Editing a minibinder against the RNA polymerase subunit Rpo4

Target, DNA-directed RNA polymerase subunit Rpo4 from a Candidatus Bathyarchaeota archaeon: MRKILKSEEVTLAHVKKVIEELLENSELDYMQQITLDYISKFVKIDFKSAEDLLNKLIKEFNLERHIAVQIVNILPKTIEELRTITQQSKKVKDDDLNKILQRILETIST

Starting binder, 64 residues: SDEEKEELRQAIITFARSMIYFFKIQKKNPKEIKKEVKKIIRDFGELFPSLGGSKEEFFDFLFS

Modelled complex:
């Protein structure tokens, strides 16, 4: 899957979609199947919702991509949970945390 | 293929990092987190040699 080799990180929902598209065209090998099995139990939103949230987090809040990817993968539901992830960020503004959480909750409810 | 294995390796690394954050949010202690992540990576045994070094060194990298 040539697009995954680009330098930027992608969400687990994106990885899941790519592997599922491979299954439509051929059988998965053992490692691809194991990867899909684990990711499917973890990923809770569809590809479009995940990409929309990822783009909002980067564009509206100027978050580092690796932080935004982890937020989308985890979907924290409280400020405490969100801070566990964003403590690694050099760009996040504490004043933005409530707005970030609101965007997450909107994605989950739709 | 080597390209497909590299793509899977990156997906597994991304997944393992997400699981580490998820367990930290649940307030699991570091030993329990390491144990749970180790189980996940054990299933990907074909990729450990291509990740470089021992699996213990790989776990240390993930938790560093």
């Amino acid at each position: 899957m040539r697009k995954i080799l680009k330098s930027e990180e992608v969400t687990l929902a994106h990885v899941k979609k790519v592997i599922e598209e491979l299954l439509e065209n051929s059988e998965l090998d053992y490692m691809q199947q194991i990867t899909l099995d684990y990711i499917s139990k973890f990923v809770k939103i569809d590809f479009k919702s995940a990409e929309d949230l990822l783009n909002k987090l980067i564009k509206e809040f100027n978050l580092e991509r690796h932080i935004a990817v982890q937020i989308v993968n985890i979907l924290p539901k409280t400020i405490e949970e969100l801070r566990t992830i964003t403590q690694q960020s050099k760009k996040v503004k504490d004043d933005d945390l409530n707005k970030i959480l609101q965007r997450i909750l909107e994605t989950i409810s739709t | 293929s080597d390209e497909e294995k590299e793509e899977l390796r990156q997906a597994i690394i991304t997944f393992a990092r997400s699981m580490i954050y998820f367990f930290k949010i649940q307030k699991k202690n570091p030993k329990e987190i390491k144990k749970e992540v180790k189980k996940i990576i054990r299933d990907f045994g074909e990729l450990f040699p291509s990740l470089g070094g021992s699996k213990e060194e790989f776990f240390d990298f993930l938790f560093s």

The binder lays its first helix across a mostly helical target surface, which includes nonpolar Leu12, Val15, Tyr38, Phe42 and Ile74 and polar Gln70 and Asn73. All structures and binding effects here come from modeling, and none has been checked by experiment. Each trial edits the parent, the best design so far.

Q: Binder Glu4 lies near the like-charged target Asp29, and binder Phe22 packs on target Phe42. If the binder carries p.Glu4Ile/p.Phe22Leu, does its predicted binding get stronger?

A: Yes, and this becomes the parent. The binder shifts, its Ile4 meeting target Leu22 and Leu28 while its Leu22 stays against target Phe42. Trading charge repulsion for nonpolar contact plausibly helps, though neither edit is tested alone.

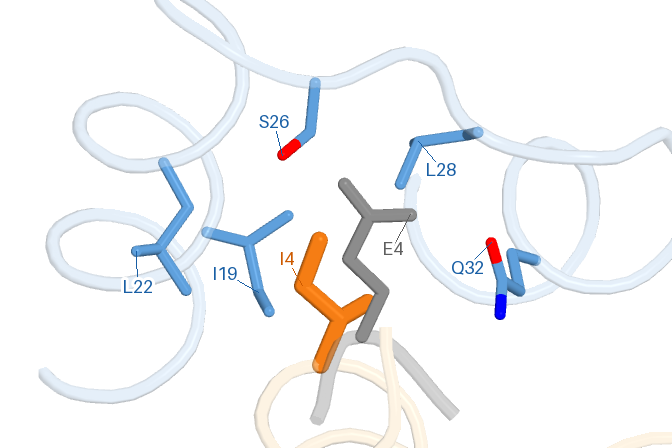
Position 4 in p.Glu4Ile near target Leu22 and Leu28, with the old binder overlaid on the new pose (old side chain gray, new orange, target blue). Here and below, any dashes link polar atoms that lie close in one sampled model; some don't hold up in repeat predictions, and the text doesn't count them.

Q: Binder Phe15 touches target Leu12, Tyr38 and Phe42, and binder Leu22 also touches Phe42. How does p.Phe15Trp/p.Leu22Met affect affinity?

A: No discernible effect is predicted, so the parent stays. Binder Trp15 loses target Tyr38, while binder Met22 adds target Ile74. Both remain hydrophobic, which may explain the tolerance.

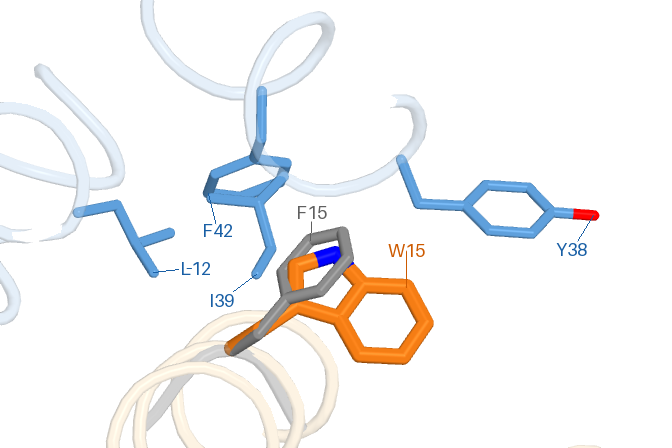
The edit p.Phe15Trp with target Leu12, Tyr38, Ile39 and Phe42.

Q: Binder Arg17 forms a salt bridge with target Glu9, binder Ser18 hydrogen-bonds to target Gln70 and Asn73, and binder Phe61 rests on target Lys3, Ile4 and Leu5. Does p.Arg17Lys/p.Ser18Ala/p.Phe61Leu improve binding, or is it a liability?

A: It is a large predicted liability. The binder docks differently, with Lys17 and Ala18 only grazing the target and Leu61 making no lasting contact. Losing the serine hydroxyl may remove an anchor, but the three edits cannot be separated.

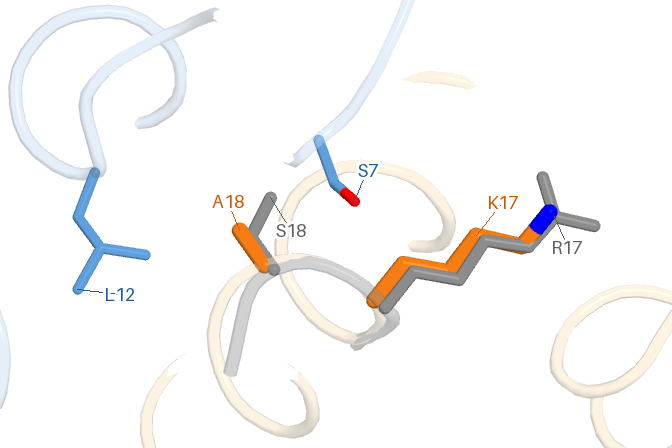
The edits p.Ser18Ala and p.Arg17Lys with target Ser7 and Leu12, the old binder overlaid on the new pose.

Q: With binder Ser18 and Phe61 making those same contacts, does p.Ser18Pro/p.Phe61Gln bring about stronger binding than the parent's?

A: No, predicted binding weakens greatly, and no reliable docked arrangement emerges. Proline lacks the hydroxyl and tends to disrupt helices, making it the likelier cause.

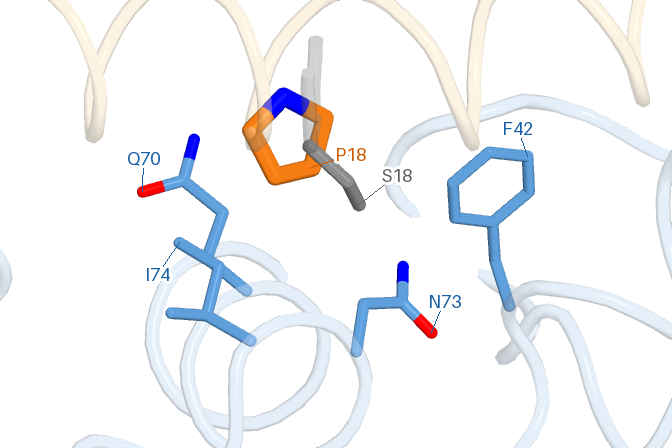
The edit p.Ser18Pro with target Phe42, Gln70, Asn73 and Ile74.

Q: Binder Phe15 sits among target Leu12, Tyr38 and Phe42. Is the p.Phe15His variant likely to gain or lose affinity?

A: It is predicted to lose a great deal, and the binder can no longer be placed with confidence. Histidine's polar ring probably suits this greasy pocket poorly.

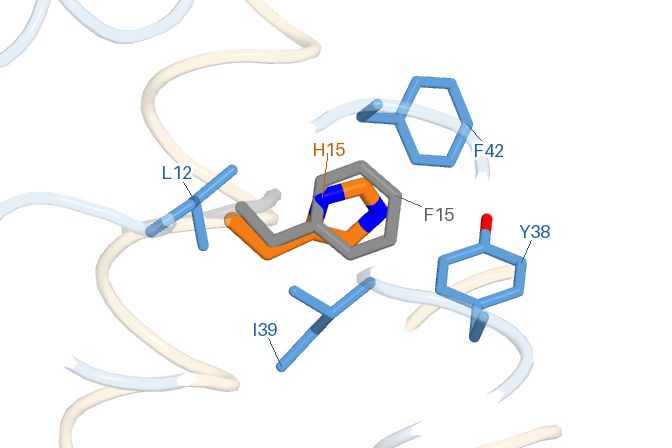
The edit p.Phe15His with target Leu12, Tyr38, Ile39 and Phe42.

Q: Binder Ile12 packs on target Thr35, and binder Phe61 on target Lys3, Ile4 and Leu5. Would carrying p.Ile12His/p.Phe61Trp strengthen binding?

A: No, it is expected to weaken. Binder His12 hydrogen-bonds to target Thr35 and binder Trp61 meets target Met1 and Leu5, but binder Glu7 loses its salt bridge to target Lys6. The new hydrogen bond may not repay the lost nonpolar packing, though either edit could be responsible.

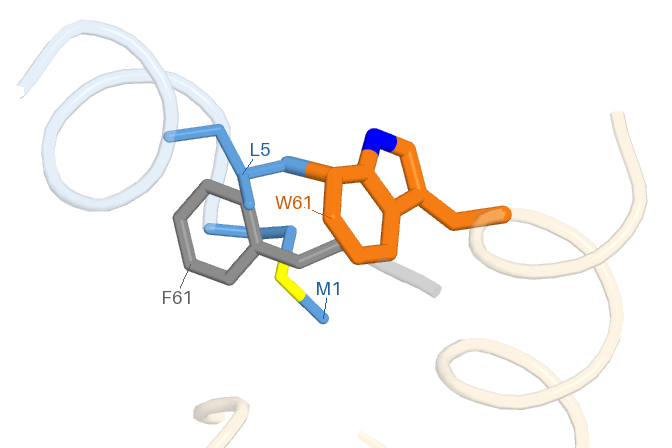
The edit p.Phe61Trp with target Met1 and Leu5, the old binder overlaid on the new pose.

Q: Binder Gln10 hydrogen-bonds to the backbone of target Leu5, and binder Lys27 forms a salt bridge with target Glu80. What does p.Gln10Met/p.Lys27Asp do to affinity?

A: Predicted affinity decreases. Binder Met10 lies against target Ser7 and Glu9, and binder Asp27 has no stable partner. Both polar links are gone, and an acid is probably unwelcome near target Glu80, but each edit's share is unknown.

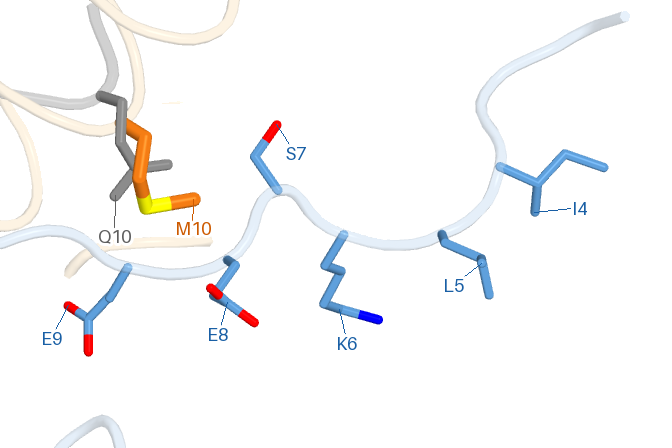
The edit p.Gln10Met with target residues Ile4 through Glu9.

Q: Binder Phe15 still contacts target Leu12, Tyr38 and Phe42. Is p.Phe15Leu an improvement or a liability?

A: It improves predicted binding and is carried forward. Binder Leu15 keeps all three contacts and adds target Ile39. Given the tryptophan and histidine trials, the pocket seems to need hydrophobicity, with a branched aliphatic shape fitting better than a ring.

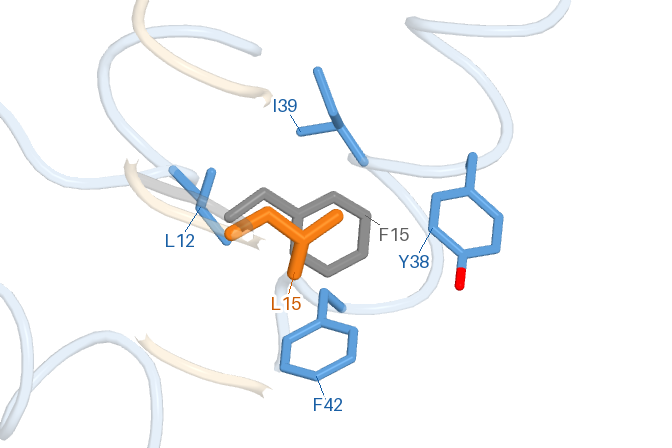
The edit p.Phe15Leu with target Leu12, Tyr38, Ile39 and Phe42.

Q: Binder Asp60 only brushes target Lys3. Does p.Asp60Glu give stronger binding than the parent's?

A: No, modeled binding about matches the parent, which stays. Binder Glu60 makes no persistent contact, so this position probably contributes little.

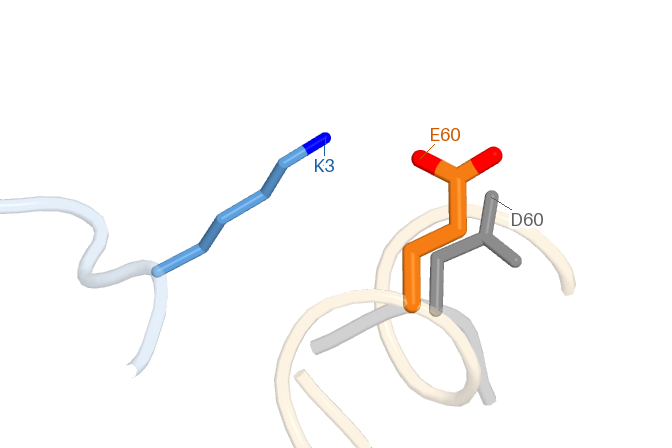
The edit p.Asp60Glu with target Lys3.

Q: Binder Ser1 grazes target Gln32, while binder Tyr21 covers target Gln70, Ile74, Thr84, Ile85 and Gln88. Is p.Ser1Gln/p.Tyr21Ile likely to gain or lose affinity?

A: Likely neither; predicted affinity holds and the parent stays. Binder Gln1 hydrogen-bonds to the backbone of target Glu27, and binder Ile21 keeps target Gln70, Ile74 and Ile85. That smaller footprint may suffice, or the edits may offset each other.

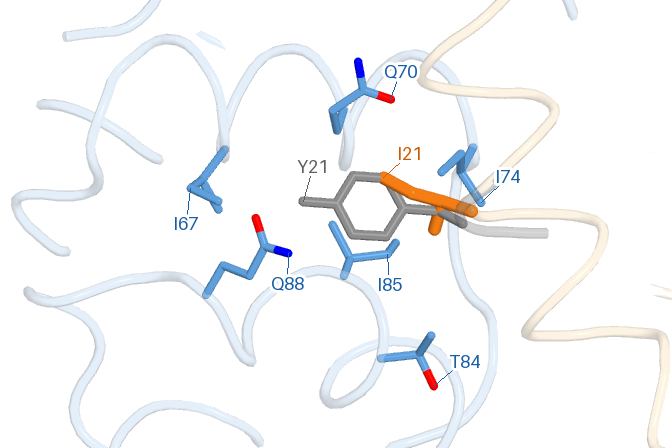
The edit p.Tyr21Ile with target Gln70, Ile74, Thr84, Ile85 and Gln88.

Q: Binder Lys5 skims target Gln32, binder Glu6 touches target Lys6, and binder Phe61 rests on target Lys3, Ile4 and Leu5. If the binder carries p.Lys5Asn/p.Glu6Arg/p.Phe61Lys, does binding get stronger?

A: Yes, it is predicted to, and this becomes the parent. Binder Asn5 hydrogen-bonds to target Gln32, and binder Thr14 gains a hydrogen bond to target Gln70. Binder Arg6 and Lys61 make no lasting contact. No single edit can take the credit, but the grip on the target's N-terminus appears dispensable.

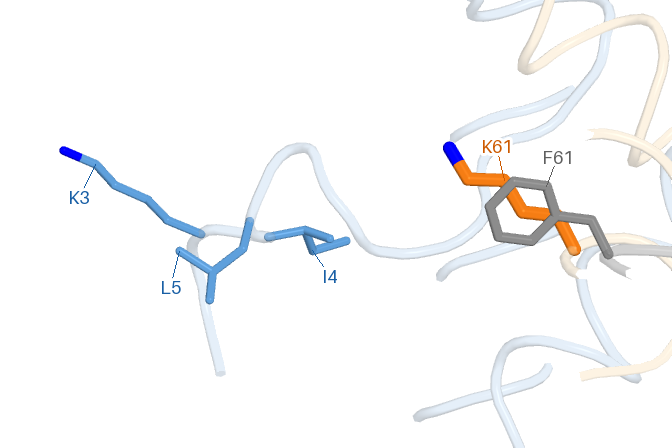
The edit p.Phe61Lys with target Lys3, Ile4 and Leu5.

Q: Binder Glu7 packs on target Val18 and Ile19, while binder Lys34 has no regular target contact. What is the effect of p.Glu7Val/p.Lys34Glu on affinity?

A: The models show no discernible effect, and the parent is kept. Binder Val7 touches the same two residues, and binder Glu34 stays clear of the target. Packing gains elsewhere may balance the hydrogen bonds that binder Thr14 loses.

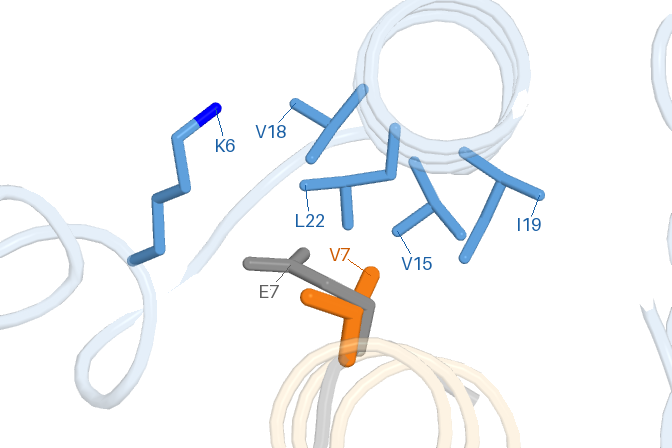
The edit p.Glu7Val with target Val15, Val18, Ile19 and Leu22.

Q: Binder Thr14 packs on target Leu12 and hydrogen-bonds to target Gln70 and Asn73. Does p.Thr14Gln help binding or hinder it?

A: It is a predicted liability. Binder Gln14 keeps its bonds to target Gln70 but trades target Leu12 for Glu9, and both it and binder Ser18 lose target Asn73. Glutamine seems too long for this compact network.

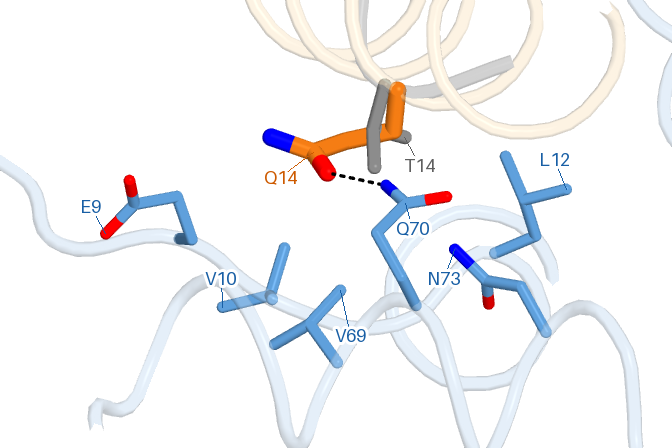
The edit p.Thr14Gln with target Glu9, Leu12, Gln70 and Asn73.

Q: Binder Thr14 has those same partners, and binder Leu47 lightly touches target Met31 and Thr35. Does p.Thr14Gln/p.Leu47Ile bind more strongly than the parent?

A: No, modeled binding weakens. Binder Ile47 only grazes target Thr35, and the bonds to target Asn73 vanish again. Since p.Thr14Gln alone does the same, it probably explains the loss.

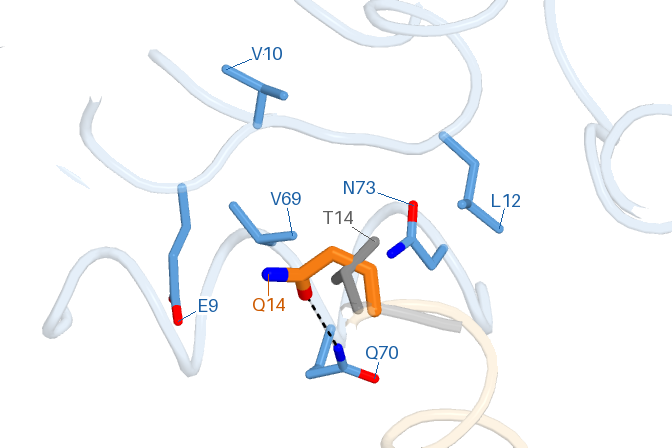
Position 14 in p.Thr14Gln with target Glu9, Leu12, Gln70 and Asn73.

Q: Binder Ala11 sits against target Val15 and Ile39, binder Thr14 against target Leu12, Gln70 and Asn73, and binder Tyr21 against target Gln70, Ile74, Ile85 and Gln88. Should p.Ala11Glu/p.Thr14Ser/p.Tyr21His gain or lose affinity?

A: A large loss is predicted. Binder Glu11 keeps only target Val15, and binder His21 only target Ile74 and Ile85. Binder Ser14 preserves the side-chain hydrogen bonds but loses target Leu12. Putting a charge against nonpolar residues is a plausible cause, although all three edits shed packing.

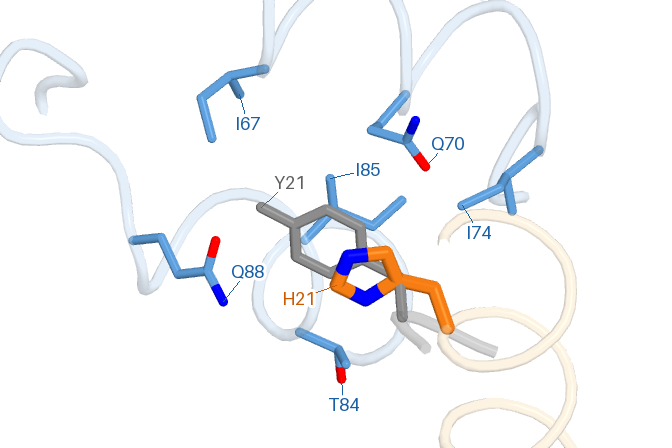
The edit p.Tyr21His with target Gln70, Ile74, Ile85 and Gln88.

Q: Binder Ser18 bonds to target Gln70 and Asn73 and touches target Ile74, while binder Leu51 packs on target Gln32. Would p.Ser18Phe/p.Leu51His make binding stronger?

A: No, it is expected to become much weaker. Binder Phe18 packs on target Phe42, Asn73 and Ile74, and binder His51 loses contact. The side-chain hydrogen bonds from binder positions 14 and 18 disappear, and the added bulk apparently cannot replace them, though His51 may also contribute.

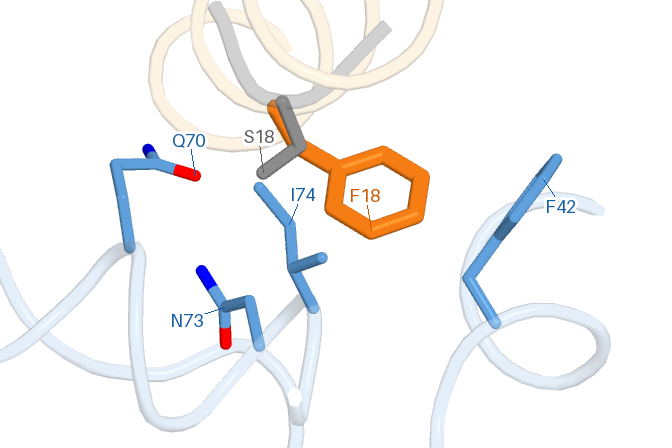
The edit p.Ser18Phe with target Phe42, Gln70, Asn73 and Ile74.

Q: Binder Leu47 makes glancing contact with target Met31 and Thr35. How does p.Leu47Ile alone affect affinity?

A: No discernible effect is predicted, and the parent stays. Binder Ile47 just reaches target Thr35. This supports attributing the earlier pair's loss to p.Thr14Gln.

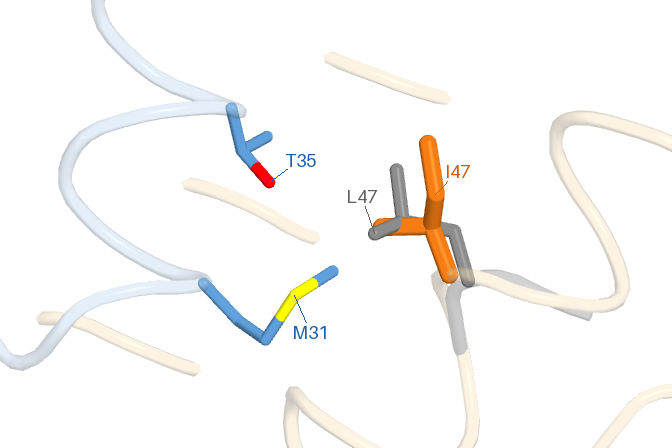
The edit p.Leu47Ile with target Met31 and Thr35.

The best design carries p.Glu4Ile/p.Lys5Asn/p.Glu6Arg/p.Phe15Leu/p.Phe22Leu/p.Phe61Lys. It has a confidently modeled interface and is predicted to bind far better than the starting binder.

Final binder: SDEINRELRQAIITLARSMIYLFKIQKKNPKEIKKEVKKIIRDFGELFPSLGGSKEEFFDKLFS

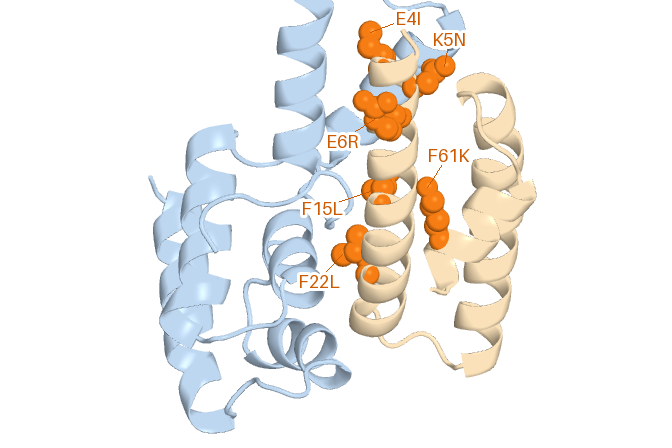
The whole final complex, with the target pale blue, the binder pale orange and side chains that differ from the start as orange spheres.

The predictions favor a binder whose first helix presents a nonpolar stripe. Binder Ile4 covers target Leu22 and Leu28, binder Leu8 meets target Ile19 and Leu36, and the small binder Ala11 fits against target Val15 and Ile39. Binder position 15 does best with leucine, lodged among target Leu12, Tyr38, Ile39 and Phe42. Position 21 takes tyrosine or isoleucine over target Ile74 and Ile85.

Beside that stripe, the models favor short hydroxyl side chains, binder Thr14 and Ser18, facing target Gln70 and Asn73. The best design also pairs binder Asn5 with target Gln32, binder Arg17 with target Glu9, and binder Lys27 with target Glu80. Conservative edits at binder positions 47 and 60 matter little.

The clearest things to avoid in the binder are histidine at position 15 and glutamine at 14. Replacing Ser18, or placing an acid at 11 or 27, also accompanies predicted losses, though always alongside other edits.